Design review of a minibinder against 3-dehydroquinate dehydratase

This site on 3-dehydroquinate dehydratase from Actinomycetes posed a mixed chemical problem. A strand offered backbone groups for hydrogen bonding, while the neighbouring helices interspersed nonpolar side chains with arginines and acidic residues. A binder had to cover the oily parts without stranding polar groups away from water.

Target sequence: MSEVLLLNGPNLGILGRREPEIYGTDTLADIEKYVAEEVAEAGWRVRSLQYDGEGEMVRAVQDNYDTVGAIVNPGALMIAGWSLRDALANYPRPWVEVHLSNVWARERFRHQSVLGPIATGVVFGLGADGYRLAARALVLRARPHDTEGGTPA

Starting binder, 65 residues: FLPEEIDAVVILYFMKDKELRKRRVRDLMRELTDPNSPKGYLYKYEFQMEDDDDYVYIYARRRKQ

All structures and binding effects described here were predicted by computation, and none was measured. In the starting model, the binder's first strand paired with the target's backbone at Thr120, Val122 and Phe124, and its helix reached target Arg136 and Leu140. Each trial made one or more swaps in the best design so far, called the parent sequence, and was compared with it.

1. K39F replaced a binder loop lysine that formed a salt bridge with target Glu38. The swap was predicted to be severely damaging and was dropped. The variant could not be placed reliably on the target, so any explanation is tentative, but a nonpolar ring may have been a poor match for this charged patch.

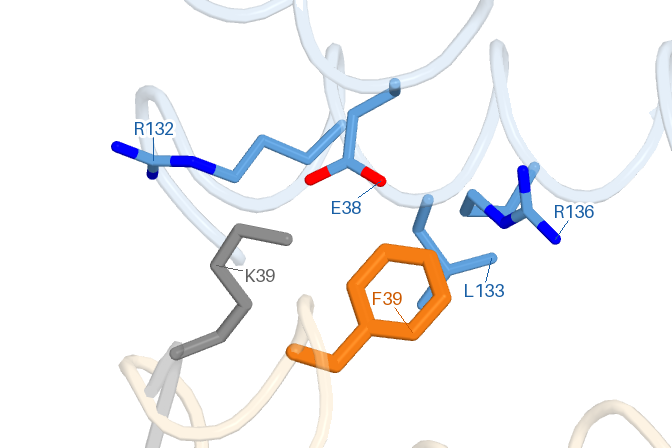
K39F superposed on the parent sequence's pose, with the old side chain gray, the new one orange, and target Glu38, Arg132, Leu133 and Arg136 blue. The close-ups each come from a single predicted structure, whose polar contacts are dashed; the text follows the consensus of the predictions, so the two can differ.

2. Y41F removed the hydroxyl from a binder loop tyrosine resting against target Asp129 and Arg132. The variant was expected to be a stronger binder and became the parent sequence. Phenylalanine kept both contacts, which suggested that the ring did the useful packing and that the hydroxyl cost more to remove from water than it repaid.

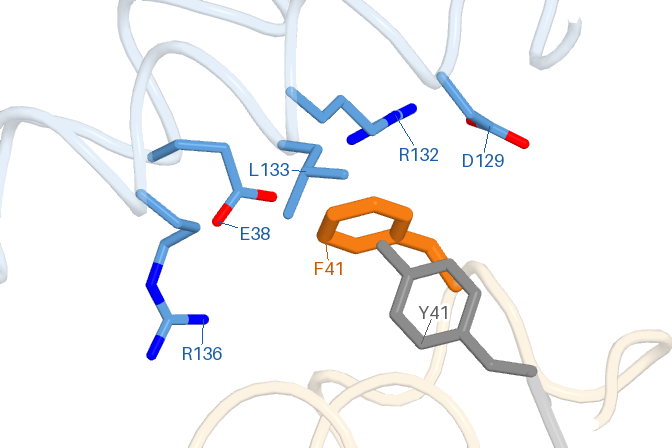
Y41F, with the two binders superposed beside target Glu38, Asp129, Arg132, Leu133 and Arg136.

3. Y13K+F14K changed two aromatics at the end of the binder's first strand. Tyr13 shared a backbone hydrogen bond with target Thr120, while Phe14 lay against target Leu140 and Arg141 and bonded to the latter through its backbone. Predicted to be advantageous, the pair was carried forward. Lys13 kept the strand pairing, leaned on Thr120 and made a backbone bond to Arg141. Lys14 only grazed that arginine, which binder Met15 now contacted, and binder Leu28 left Leu140. Flexible side chains may have let this corner settle better, though neither swap could be credited alone.

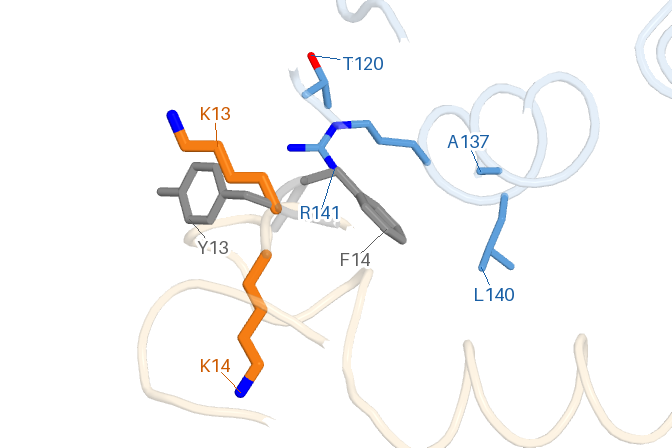
Y13K+F14K beside target Thr120, Ala137, Leu140 and Arg141.

4. D7E lengthened a residue in the binder's first strand whose backbone hydrogen-bonded to target Asn102. A much weaker binder was expected, so Asp7 stayed. The bond survived, but binder Glu31 lost its salt bridge to target Arg136, and binder Lys13 lost its bond to target Arg141 while gaining contact with target Ala119. Since the charge was unchanged, the extra length was the likelier cause.

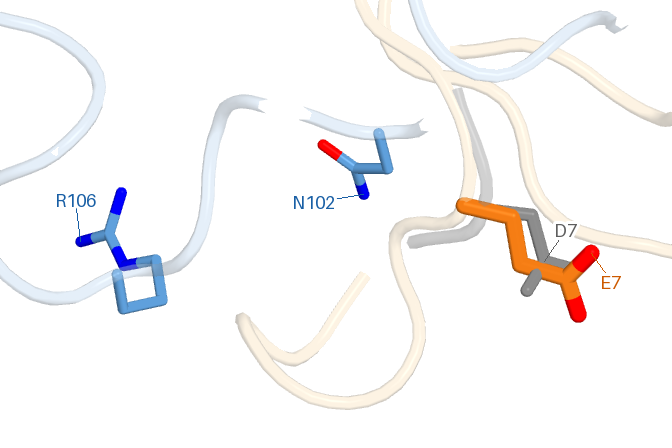
D7E with target Asn102 and Arg106.

5. Y55V shrank a residue in the binder's third strand that only brushed target Pro117. It was predicted to be damaging and was set aside. Val55 had no lasting target contact, and binder Arg24 lost a salt bridge to target Asp146, although binder Lys13 gained bonds to the target backbone at Pro117 and Ala119. The tyrosine may have mattered indirectly, by supporting the binder's shape.

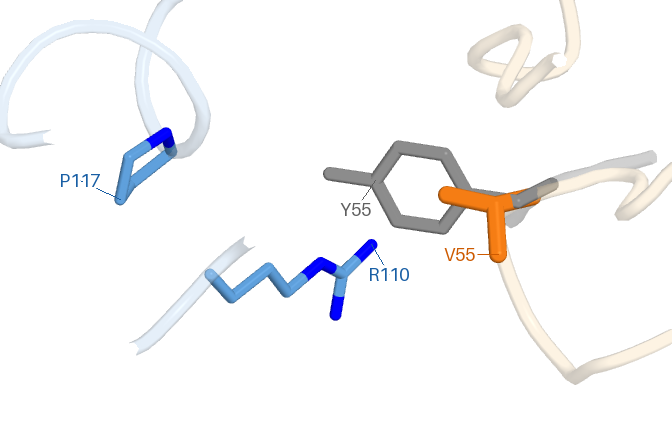
Y55V near target Arg110 and Pro117.

6. D7Y put an aromatic ring on the binder strand position whose backbone bonded to target Asn102. This variant was expected to be a far weaker binder and was not kept. The backbone bond remained, so the contacts did not explain the result. Taken with D7E, it suggested that larger side chains were hard to accommodate here.

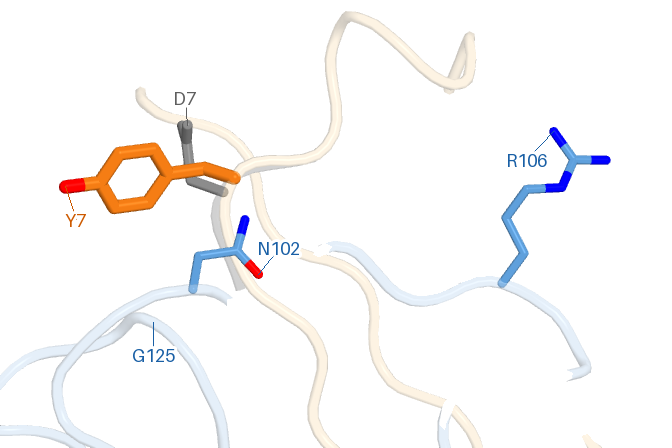
D7Y with target Asn102, Arg106 and Gly125.

7. E19L removed a charge from a binder helix position with no persistent target contact. The swap was predicted to be tolerated, with no clear gain, and the parent sequence stood. Leucine did not engage the target either, which probably explained the indifference.

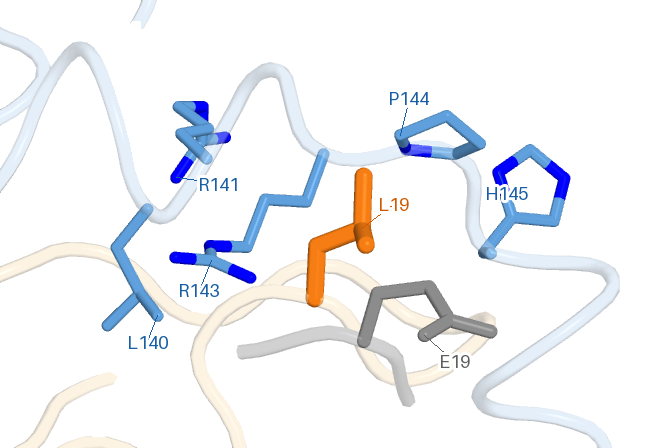
E19L shown with target Leu140, Arg141, Arg143, Pro144 and His145.

8. L28R replaced a binder helix leucine lying against target Arg136. The result was expected to be a weaker binder, and Leu28 was retained. The new arginine only skimmed target Leu140. Binder Arg24 and Glu31 lost their salt bridges, and binder Met29 came off target Leu133. A positive charge near Arg136 plausibly unsettled the helix.

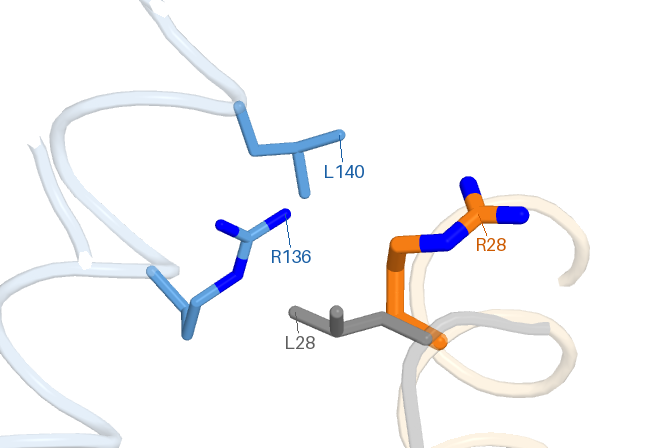
L28R beside target Arg136 and Leu140.

9. A8N enlarged a binder strand alanine that sat against target Gly125 and Leu126. It was predicted to be highly damaging and was discarded. Asparagine touched the same residues, but binder Arg24 lost its bridge to target Asp146, binder Arg21 approached the like-charged target Arg141, and binder Tyr55 met target Arg110. A space suited to a methyl group probably could not take a polar amide without strain.

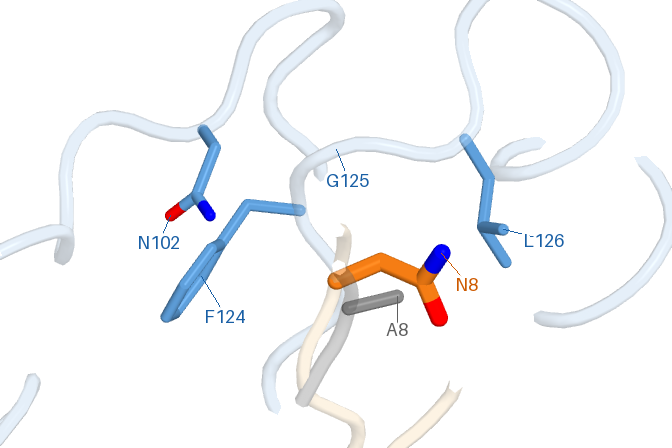
A8N with target Asn102, Phe124, Gly125 and Leu126.

10. L12Q+L20D made two binder leucines polar: Leu12, on the first strand against target Ala137, and Leu20, on the helix without a regular target partner. A far weaker binder was expected, and neither swap was kept. Gln12 made only glancing contact with target Thr120, Gly121 and Arg141, and Asp20 found no partner. The binder shifted, gaining polar links to target His145 and Arg110 but losing the bond from its Lys13 to Arg141. Lost nonpolar packing was a plausible cause, although an effect of Asp20 on the helix could not be excluded.

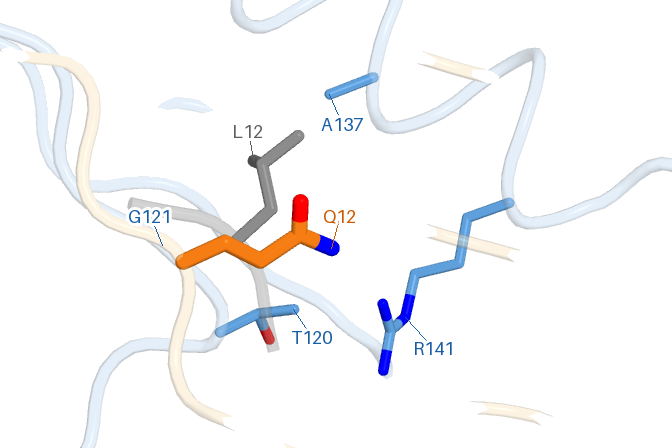
L12Q among target Thr120, Gly121, Ala137 and Arg141.

11. K39Y+L42H altered two binder loop residues. Lys39 by now bridged to target Glu41, close to the like charge of target Arg136, and Leu42 covered target Leu126 and Asp129. The combination was predicted to be damaging and was rejected. In a shifted pose, Tyr39 touched target Glu38 and Arg136 and hydrogen-bonded to target Arg132 and Arg136, while His42 disengaged. The new contacts apparently did not repay the lost salt bridge and leucine packing, but the swaps' separate shares were unknown.

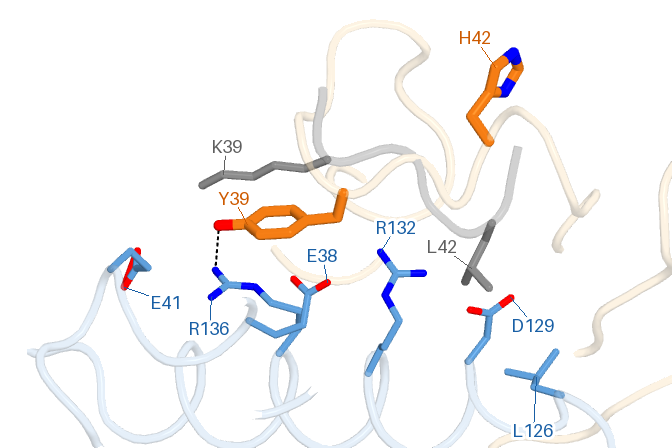
K39Y+L42H with target Glu38, Glu41, Leu126, Asp129, Arg132 and Arg136.

12. R21Y exchanged a binder helix arginine that had no stable target contact. The swap was predicted to be advantageous and joined the parent sequence. Tyrosine itself only lightly met target Leu140 and Arg141, but binder Asp17 and Leu20 gained contacts with target His145, and binder Arg24 with target Arg143. Removing a positive charge near these target arginines may have let the region settle closer.

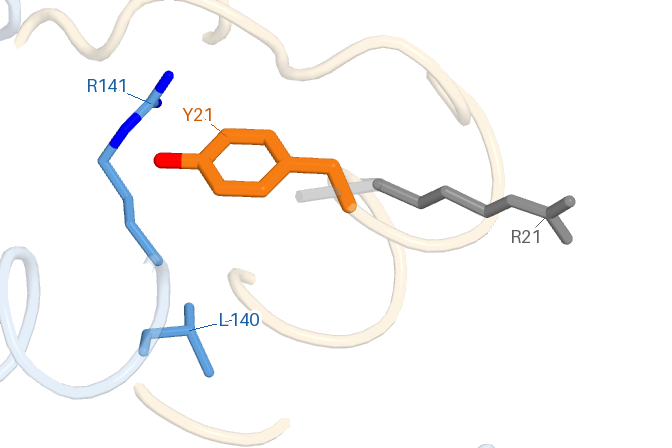
R21Y beside target Leu140 and Arg141.

13. D7N neutralized the binder aspartate whose backbone bonded to target Asn102. Predicted to be tolerated but no better, it was not adopted. The bond persisted, and binder Val9 and Ile11 picked up contact with target Phe109. Set against glutamate and tyrosine, this similarly sized amide implied that compactness mattered more than charge here.

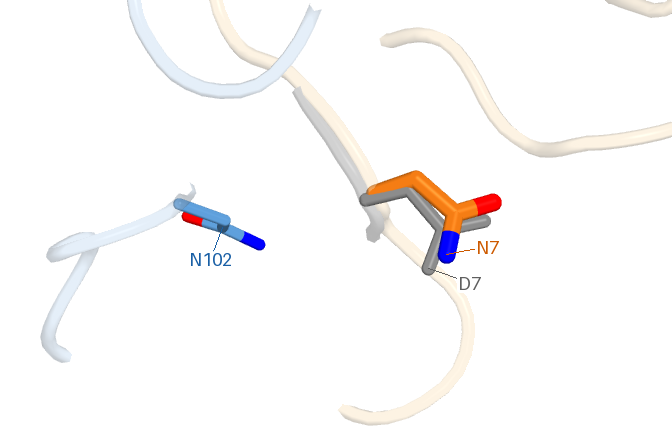
D7N next to target Asn102.

14. I11T placed a smaller, polar residue where the binder's strand paired with target Val122. Expected binding was essentially unchanged, and Ile11 stayed. Threonine preserved the backbone hydrogen bond, probably because it shares isoleucine's beta branching and also suits a strand.

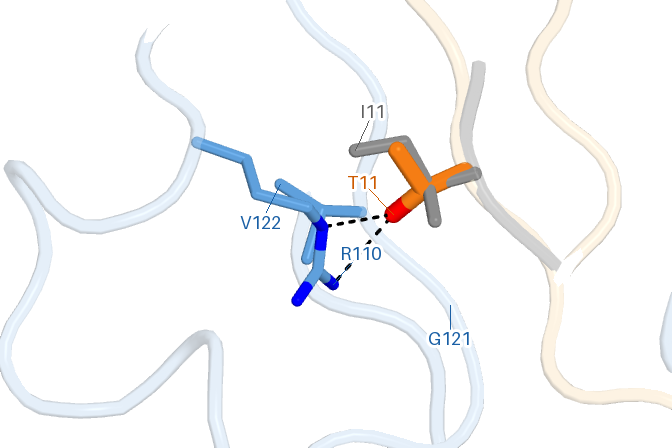
I11T with target Arg110, Gly121 and Val122.

15. V9M lengthened the binder strand residue whose backbone paired with target Phe124. The variant was expected to be neither a stronger nor a weaker binder and was not carried forward. Methionine kept the pairing and reached target Trp104, while binder Asp17 lost its bond to target His145. These small changes may have cancelled out.

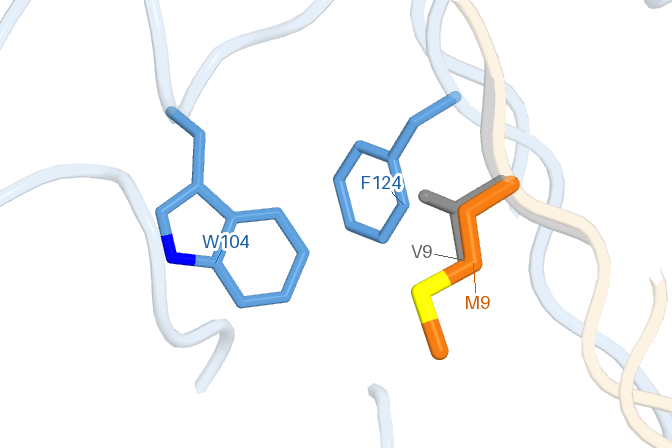
V9M beside target Trp104 and Phe124.

16. V10Y introduced a ring where a binder strand valine nestled against target Val123 and Leu133. The swap was predicted to be strongly damaging, so valine remained. Tyrosine kept both contacts and bonded to the Leu133 backbone, and binder Tyr21 bonded to target Arg141, but binder Met29 lost contact with Leu133. The ring probably overfilled the space, at a cost that extra hydrogen bonds could not offset.

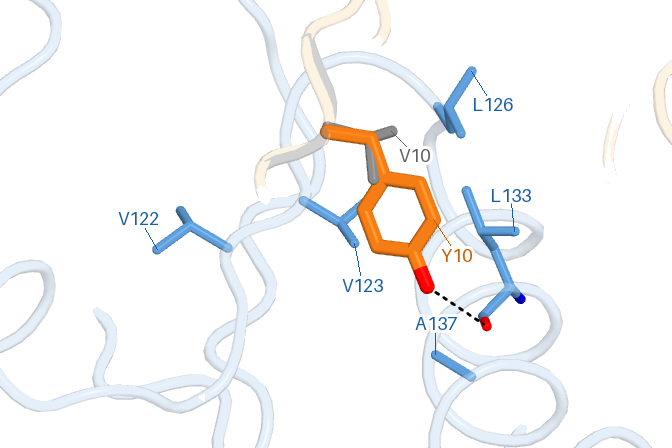
V10Y among target Val122, Val123, Leu126, Leu133 and Ala137.

17. V10W+K39D enlarged the same binder valine, against target Val123 and Leu133, and reversed the charge of the loop lysine bridging to target Glu41. This variant was expected to be a much weaker binder and was dropped. Trp10 additionally reached target Ala137 and Asp39 bridged to target Arg136, but binder Met29 left Leu133 and binder Phe41 left Arg136. The resemblance to V10Y suggested crowding, though the charge reversal may also have contributed.

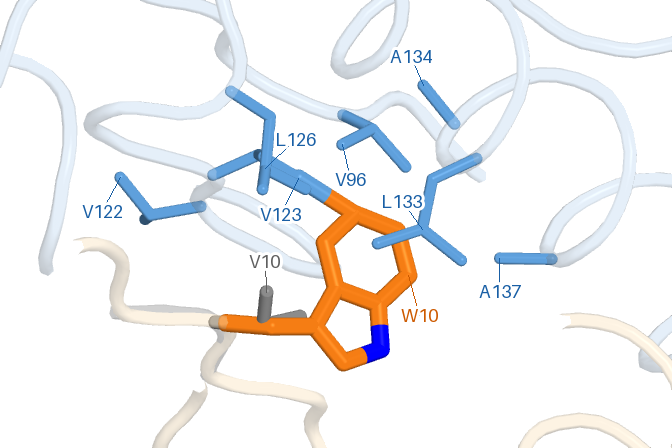
V10W among target Val96, Val122, Val123, Leu126, Leu133, Ala134 and Ala137.

18. P3W replaced a proline in the binder's opening loop that had no sustained target contact. It was predicted to be tolerated without benefit, leaving the parent sequence unchanged. Tryptophan lay against target Arg106, perhaps too exposed or mobile at this end of the chain to add much.

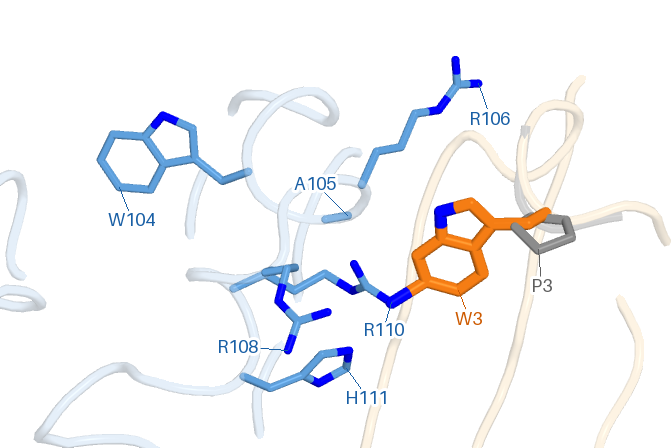
P3W with target Trp104, Ala105, Arg106, Arg108, Arg110 and His111.

The best design overall came from trial 12 and carried Y13K+F14K+R21Y+Y41F. It was expected to be a far stronger binder than the start, and its interface was modelled with confidence.

Final binder sequence: FLPEEIDAVVILKKMKDKELYKRRVRDLMRELTDPNSPKGFLYKYEFQMEDDDDYVYIYARRRKQ

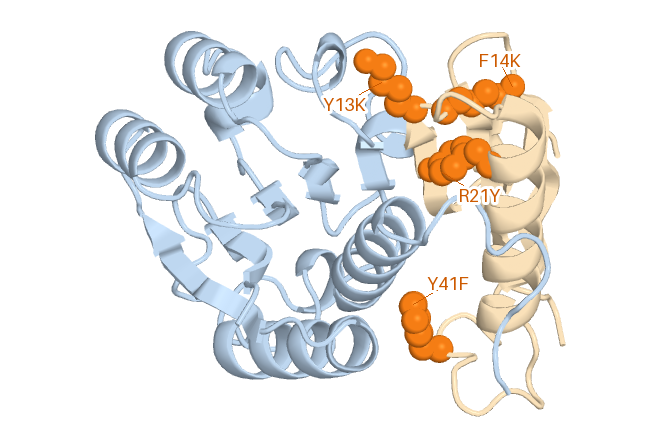
The whole final complex, with the target pale blue, the binder pale orange and side chains that differ from the start as orange spheres.

The predictions favored a binder strand paired through positions 9, 11 and 13 with target Phe124, Val122 and Thr120. These backbone bonds left some freedom in the side chains, with methionine accepted at 9 and threonine at 11. Neighbouring positions were stricter, preferring a short aspartate or asparagine at 7, alanine at 8 against target Gly125 and Leu126, and valine at 10 against target Val123 and Leu133.

Around that strand, the models favored binder Phe41 beside target Asp129 and Arg132, Leu28 against target Arg136, Lys39 near the target's glutamates, and Tyr55 retained. Toward target Arg141 they preferred tyrosine to arginine at binder position 21. Binder Lys13 and Lys14, like Leu12 and Leu42, were supported only by paired swaps. The changes to avoid were added bulk at binder positions 7, 8 and 10, arginine at 28 and phenylalanine at 39. Extra contacts alone were a poor guide, since several variants gained them and were still predicted to bind more weakly.